Side-chain changes in a minibinder against a PadR domain

The starting design is an 82-residue minibinder modelled against a PadR N-terminal domain-containing transcription regulator from Actinomycetes. It lays several strands and an acidic loop against a site made of helix and strand. All structures and outcomes here are computed, and experiments might show something different.

Target sequence: MADSQLRKGVLELIVLASLSRAPAYGGALLQRLENAGMAVSAGTLYPLLNRLKKAGHLAIHWEESPAGPPRKIYTITAAGRSYGERLAGEWRNLAAVVTSHLTALTTDRGDNNAGA

Starting design: GLILRFTDKKRKPTNAKTPATFDFIDKKGNEYEVEGIFDGNTATVDISFLDPDEEYLFFYDTPDDDDDEVYYITPSDDPDIV

Computed backbone of the complex, before any changes:
Amino acid sequence: MADSQLRKGVLELIVLASLSRAPAYGGALLQRLENAGMAVSAGTLYPLLNRLKKAGHLAIHWEESPAGPPRKIYTITAAGRSYGERLAGEWRNLAAVVTSHLTALTTDRGDNNAGA
Amino acid sequence: GLILRFTDKKRKPTNAKTPATFDFIDKKGNEYEVEGIFDGNTATVDISFLDPDEEYLFFYDTPDDDDDEVYYITPSDDPDIV
Repeated sequence: MADSQLRKGVLELIVLASLSRAPAYGGALLQRLENAGMAVSAGTLYPLLNRLKKAGHLAIHWEESPAGPPRKIYTITAAGRSYGERLAGEWRNLAAVVTSHLTALTTDRGDNNAGA
Repeated sequence: GLILRFTDKKRKPTNAKTPATFDFIDKKGNEYEVEGIFDGNTATVDISFLDPDEEYLFFYDTPDDDDDEVYYITPSDDPDIV
């Protein structure tokens, strides 16, 4: 069970949602995702951040660091919020379809079939 | 200073020089960005700001190309560093 295509399919949405709550440098975002149960590698996250920036969904600025080099801070843009809202809508529609089919699976797992 | 000569073997060489942005990420997640130029499939990048004994993840970006590949370098260990 090395791969989770399900996680990869929602990573973009989760990243946009996290940055909508607060801007972050990449290291902080990695930690936020890990704490939320969505751990990803730097090799997955940083190229995604770059693609979102190129698409106009994130902006960057550099902040001085007292103990080290300046940090690239990612901030969601107005276009990024609109894109994230559209993705969230698509996710909710997809989740409703999946949930309907999972209900069939849980019913078939025998909560009401214990006597069969 | 430290100079990286980076060759991307999957990149088709051209006569045109192509600007590129290189991002380097250390183990703490700090990003360092530097401009470079590809001459064909090889770019020369001033990495004097990097610690030669640390490992970095890096990738580059050009106006014409979306590439998801990442690369790893420890400058003191890499033969392409001068």

The binder's second and third strands meet the target's Tyr46, Trp62, Lys72 and Tyr74. Its fifth strand and the following loop run along the target helix from Ala42 to Lys54. Each variant is built on and compared with the reference, the best design so far. Mutations always name binder residues, and the contact partners given for them belong to the target.

The first variant is I25L/E31D/L57K/D61N. Ile25 packs on Tyr46, Leu57 on Ala42 and Gly43, and Asp61 pairs with Lys54. Glu31 lies against Tyr46, hydrogen-bonds to Tyr74 and forms a salt bridge with Lys72. With these mutations, the binder is predicted to grip the target far worse. No reliable pose emerges. A shortened acid, a lost charge and a lysine in a nonpolar contact could each contribute.

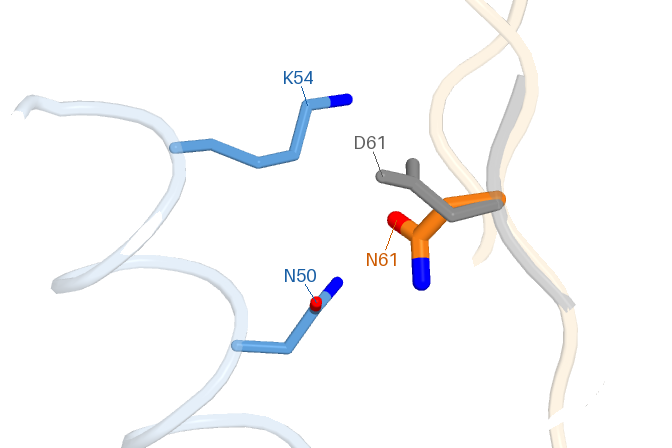
D61N near the target's Asn50 and Lys54, overlaid on the reference pose, with the old side chain gray, the new one orange and target residues blue. Only one of the repeated predictions is pictured each time, with dashes for its possible hydrogen bonds; the text follows the consensus of the predictions, so the two can differ.

D23Q/I25M/E31L/E33V replaces Ile25, which rests on Tyr46, and the acids that pair with Lys72: Asp23, Glu31 and Glu33, which also touches Trp62. Its predicted affinity comes out far behind the reference, and its placement is uncertain. Leaving Lys72 without any acidic partner is a likely cause.

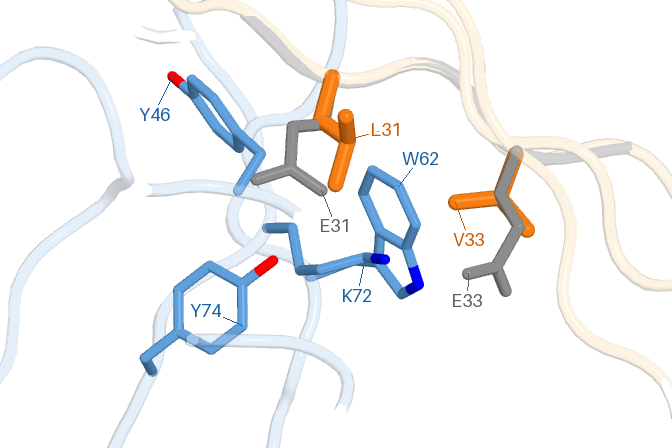
E31L and E33V, overlaid on the reference pose, with the target's Tyr46, Trp62, Lys72 and Tyr74.

In F59W/D65H, the outgoing Phe59 packs on Tyr46 and Asn50, and Asp65 makes a backbone hydrogen bond to Lys54. The predictions suggest this pair leaves the binder holding less tightly. Trp59 keeps only Tyr46, His65 merely grazes Lys54, and packing on Tyr46 shifts from Glu31 to Leu57. The larger ring may fit poorly, though the loop mutation could matter as much.

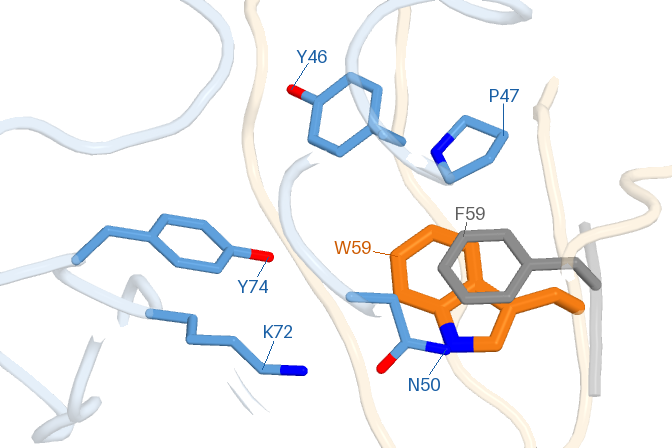
F59W with the target's Tyr46, Pro47, Asn50, Lys72 and Tyr74.

D23P/E31K changes two of the acids paired with Lys72. The modelled grip is much worse, with no dependable binding geometry. Lys31 would put like charges together, and proline lacks the backbone NH that strands use to pair.

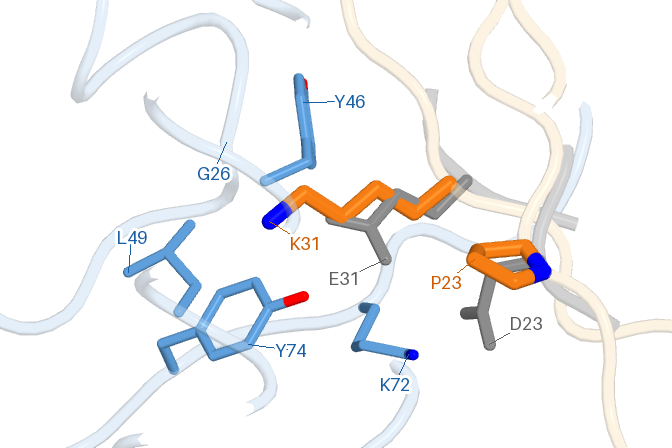
D23P and E31K, overlaid on the reference pose, with the target's Gly26, Tyr46, Leu49, Lys72 and Tyr74.

E31M/V70K alters Glu31, the partner of Lys72 and Tyr74, and Val70, which rests on Gly43 and Pro47. Computed affinity falls far behind, and the binder finds no clear position. Methionine cannot replace a carboxylate's polar bonds, and lysine probably suits the small nonpolar patch poorly.

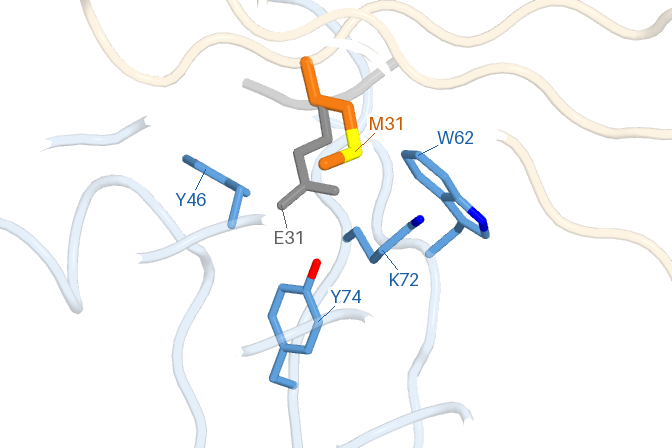
E31M with the target's Tyr46, Trp62, Lys72 and Tyr74.

E31L/F59L puts leucine in place of two residues that lie against Tyr46. This is expected to leave binding much looser, and the pose is unresolved. Leucine offers neither the charge of glutamate nor the flat face of phenylalanine, so nonpolar bulk alone may be insufficient.

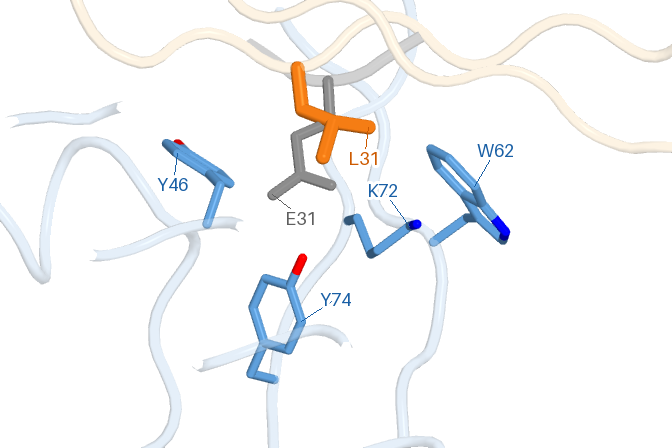
E31L with the target's Tyr46, Trp62, Lys72 and Tyr74.

D23M/N30K/E31R/E33R changes the acids around Lys72, along with Asn30, which has no steady contact. The binder is predicted to hold far worse and cannot be placed with confidence. The now basic strand probably repels the target's Lys72 and neighbouring Arg71.

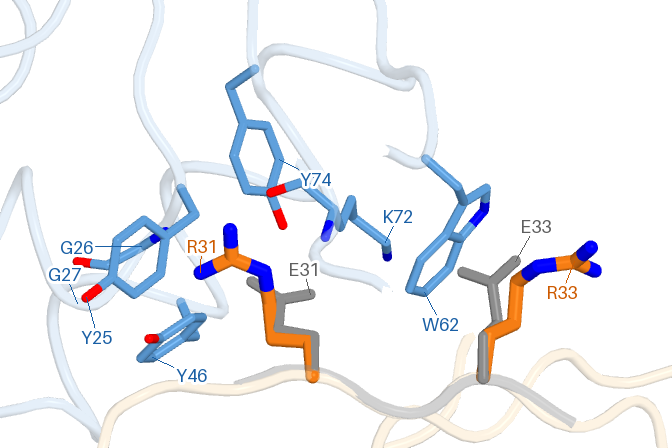
E31R and E33R, overlaid on the reference pose, with the target's Tyr25, Gly26, Gly27, Tyr46, Trp62, Lys72 and Tyr74.

Y32N/L57K replaces Tyr32, which makes no lasting contact, and Leu57, which covers Ala42 and Gly43. Modelled affinity trails the reference by a wide margin, without a trustworthy pose. Those small target residues offer nothing to satisfy a lysine's charge, and losing the aromatic at binder position 32 might also loosen the fold.

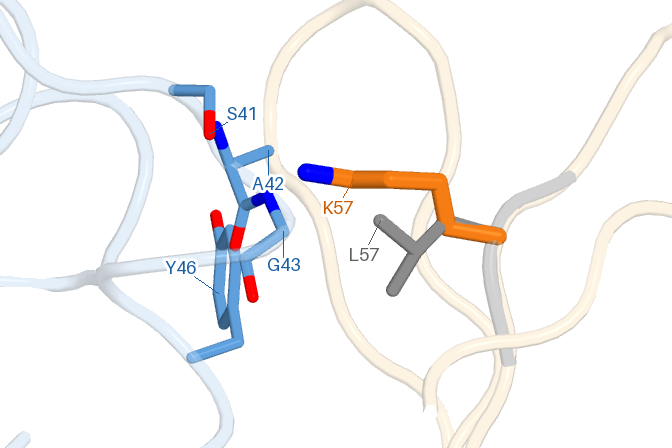
L57K, overlaid on the reference pose, with the target's Ser41, Ala42, Gly43 and Tyr46.

E31R/E33I changes both glutamates that reach Lys72. By prediction, it leaves the binder far less tightly attached, in no settled orientation. Isoleucine might pack on Trp62, but the charges facing Lys72 presumably no longer suit it.

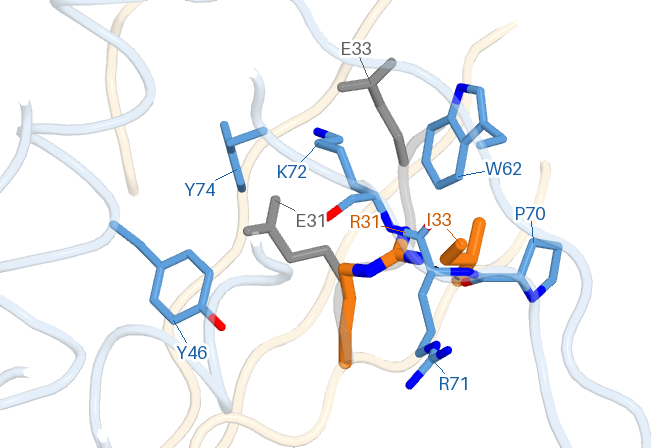
E31R and E33I with the target's Tyr46, Trp62, Pro70, Arg71, Lys72 and Tyr74.

In I25L/D68L, the original Ile25 touches Tyr46, and Asp68 forms a salt bridge with Arg51. With these mutations, the predicted grip is worse. Leu25 still meets Tyr46, while Leu68 leaves Arg51 for Pro47 and Asn50. That packing may not repay the lost polar bond, although the change at 25 could share the cost.

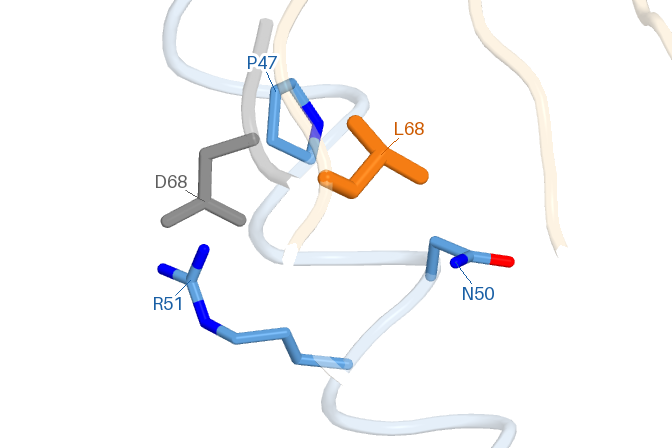
D68L with the target's Pro47, Asn50 and Arg51.

E31K/L57I changes Glu31, beside Lys72, and Leu57, over Ala42 and Gly43. Its computed affinity comes out far behind, and no convincing complex forms. The leucine swap is chemically mild, so the charge reversal is the likelier cause.

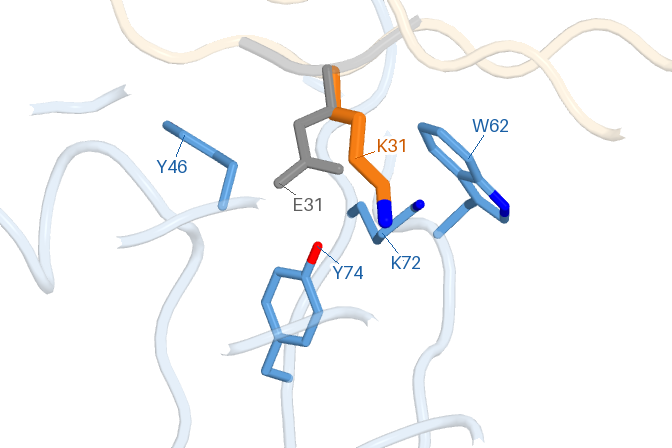
E31K, overlaid on the reference pose, with the target's Tyr46, Trp62, Lys72 and Tyr74.

E31K/E33D/D61L/D65E alters the glutamates at Lys72 and two aspartates that contact Lys54. Binding is expected to be much weaker, and the docking is unclear. Both ends of the interface lose acidic partners, which the conservative swaps at 33 and 65 apparently cannot offset.

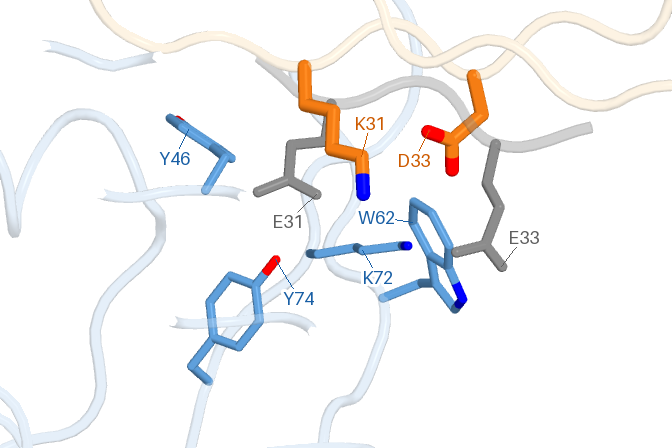
E31K and E33D with the target's Tyr46, Trp62, Lys72 and Tyr74.

D23Q/E31P/D61A/D66N replaces Asp23 and Glu31, paired with Lys72, and Asp61 and Asp66, paired with Lys54. The modelled hold is far worse, again with no credible pose. Lost charge at both lysines is a plausible reason, and proline may distort the strand. Every variant that changes Glu31 has now fallen sharply, though none changes it alone.

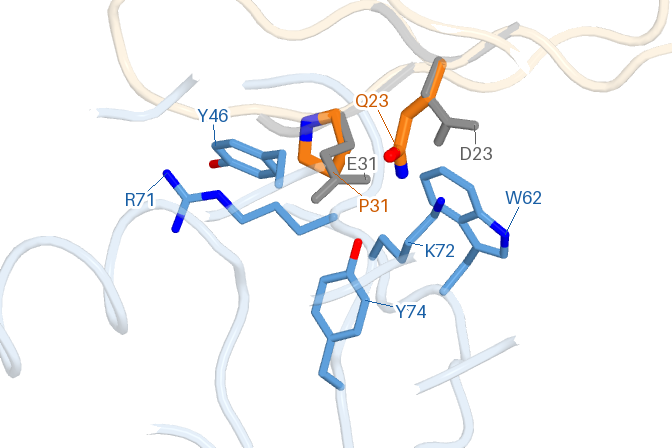
D23Q and E31P, overlaid on the reference pose, with the target's Tyr46, Trp62, Arg71, Lys72 and Tyr74.

D23Q/N30F changes Asp23, salt-bridged to Lys72, and Asn30, which lacks a steady partner. Its predicted affinity comes out ahead, and it becomes the reference. Gln23 hydrogen-bonds to Asn50 and Lys72, and Phe30 packs on Pro69 and Arg71. Asp61 gains a hydrogen bond to Asn50, while Asp65 loses its bond to Lys54. The ring probably adds useful buried surface while the glutamates still satisfy Lys72, but the two mutations cannot be credited separately.

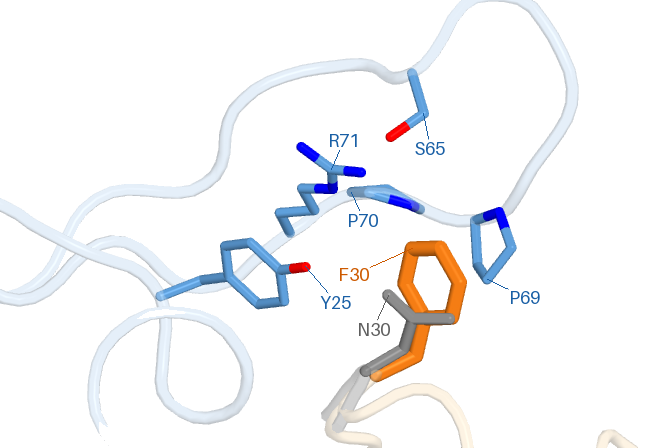
N30F with the target's Tyr25, Ser65, Pro69, Pro70 and Arg71.

Next comes F6V/K28D/Y32W/D68Y. In this reference, Phe6 has no regular contact, Lys28 brushes Tyr25, Tyr32 packs on Pro69, and Asp68 pairs with Arg51. The set is predicted to tighten binding, and all four mutations are carried forward. Tyr68 spreads over Pro47, Asn50 and Arg51 and hydrogen-bonds to Asn50. Val6 still has no partner, Asp28 grazes Tyr25 and Gly27, and Trp32 keeps Pro69. Leu57 gains Tyr46, while Gln23 lets go of Lys72 and Val70 of Gly43. Unlike the earlier leucine, tyrosine at 68 combines packing with a polar bond and stays on Arg51, which may explain part of the gain.

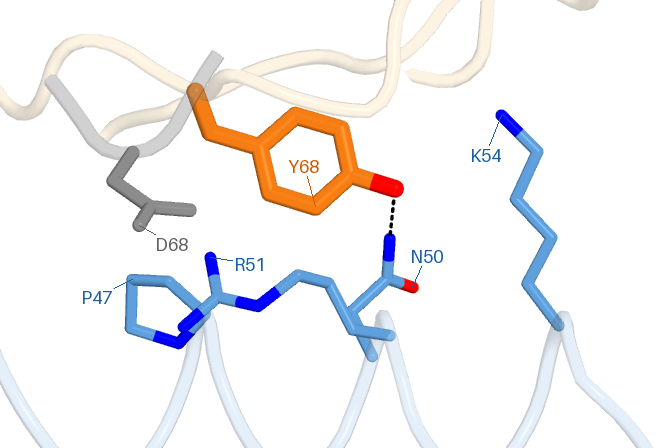
D68Y with the target's Pro47, Asn50, Arg51 and Lys54.

F59M/D61L/D66Y/Y72F replaces Phe59, now on Tyr46, Pro47 and Asn50; Asp61 and Asp66, both paired with Lys54; and the binder's Tyr72, which skims Gly43. With this set, the computed grip is far worse. Met59 keeps the same neighbours, but Leu61 only packs on Lys54, Tyr66 hardly reaches it, and Phe72 has no stable contact. Hydrogen bonds from Thr62 to Lys54 and from Tyr68 to Asn50 also vanish. Stripping Lys54 of its polar partners is the likeliest explanation.

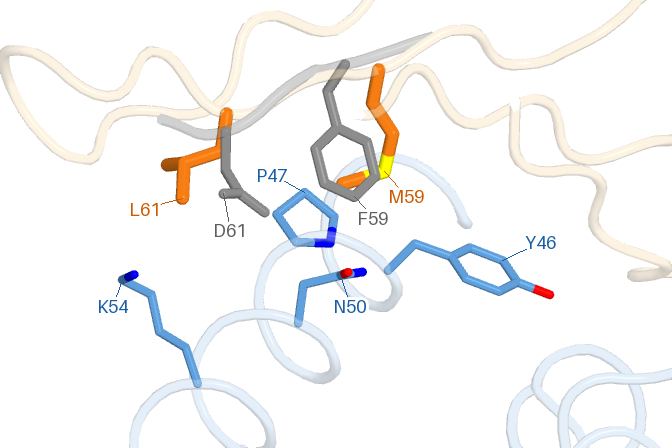
F59M and D61L with the target's Tyr46, Pro47, Asn50 and Lys54.

I25L/F59W changes two residues packed on Tyr46, with Phe59 also covering Pro47 and Asn50. Expected affinity lands far behind the reference, and the pose becomes uncertain. Each mutation has appeared before in a weaker variant, suggesting that shape around Tyr46 matters even when the chemistry is conserved.

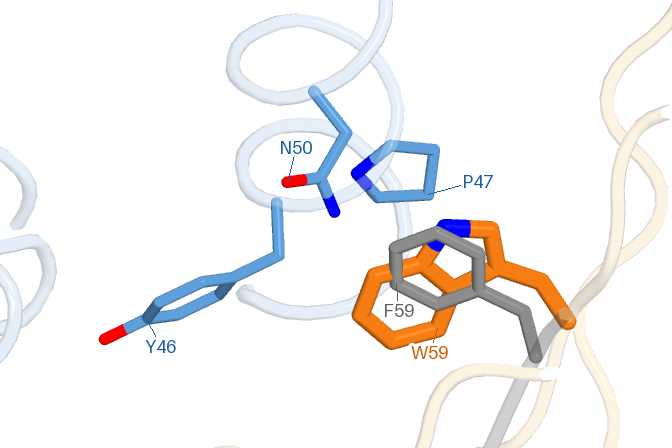
F59W with the target's Tyr46, Pro47 and Asn50.

In G29M/E33T, the outgoing Gly29 makes a backbone hydrogen bond to Tyr46, and Glu33 packs on Trp62 and pairs with Lys72. This is predicted to leave the binder less tightly bound. Met29 packs on Gly27, Leu30, Ala42 and Tyr46 but lacks the hydrogen bond, Thr33 scarcely reaches Lys72, and Asp61 loses Asn50. The lost polar bonds may outweigh the added packing.

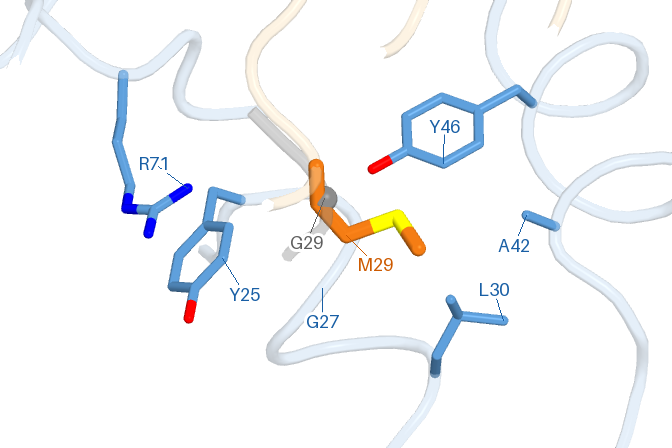
G29M with the target's Tyr25, Gly27, Leu30, Ala42, Tyr46 and Arg71.

K17P/G29H changes Lys17, a loop residue with no steady contact, and Gly29, bonded to Tyr46. With this pair, the binder is predicted to grip better, and it becomes the reference. His29 packs on Tyr25 and Gly27 and hydrogen-bonds to Tyr46, and Asp28 gains a backbone bond to Arg71. Glu33 loses Trp62 but keeps its salt bridge, and Asp61 loses Asn50. Histidine may succeed by adding surface while preserving a bond to Tyr46. Pro17 makes no steady contact, though it could stiffen its loop.

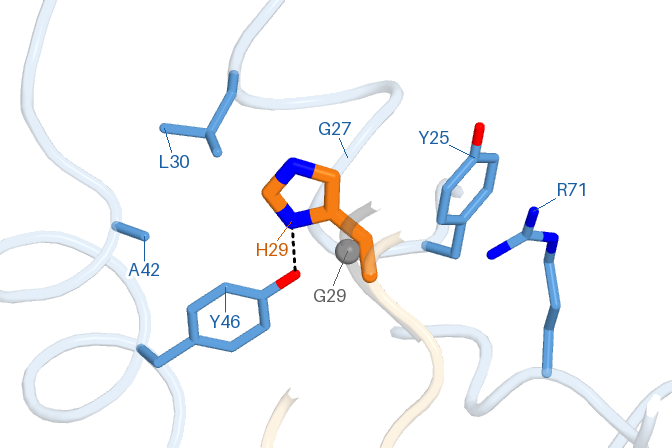
G29H with the target's Tyr25, Gly27, Leu30, Ala42, Tyr46 and Arg71.

The best design overall carries F6V/K17P/D23Q/K28D/G29H/N30F/Y32W/D68Y. Its predicted binding is far better than that of the start, and its interface is modelled with confidence.

Final design: GLILRVTDKKRKPTNAPTPATFQFIDKDHFEWEVEGIFDGNTATVDISFLDPDEEYLFFYDTPDDDDYEVYYITPSDDPDIV

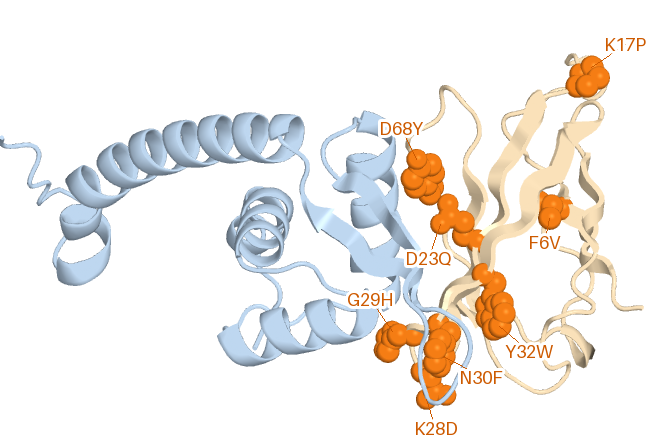
The whole final complex, with the target pale blue, the binder pale orange and side chains that differ from the start as orange spheres.

Against this target, the predictions favor acids facing the lysines: the binder's Glu31 and Glu33 at Lys72, with Glu31 also bonded to Tyr74, and Asp61 and Asp66 at Lys54. Between them, they favor keeping the binder's Ile25, Leu57, Phe59 and Val70 as a nonpolar surface over the target's helix around Tyr46 and Pro47. Gains come with rings at the edges: Phe30 against Pro69 through Arg71, His29 bonded to Tyr46, and Tyr68 bonded to Asn50. Position 23 can be a neutral glutamine. The predictions disfavor replacing Glu31, facing Lys72 with positive charge, putting lysine at 57 or 70, enlarging Phe59, and trading polar bonds for purely nonpolar packing. Since every variant combines mutations, these preferences for single positions remain inferences.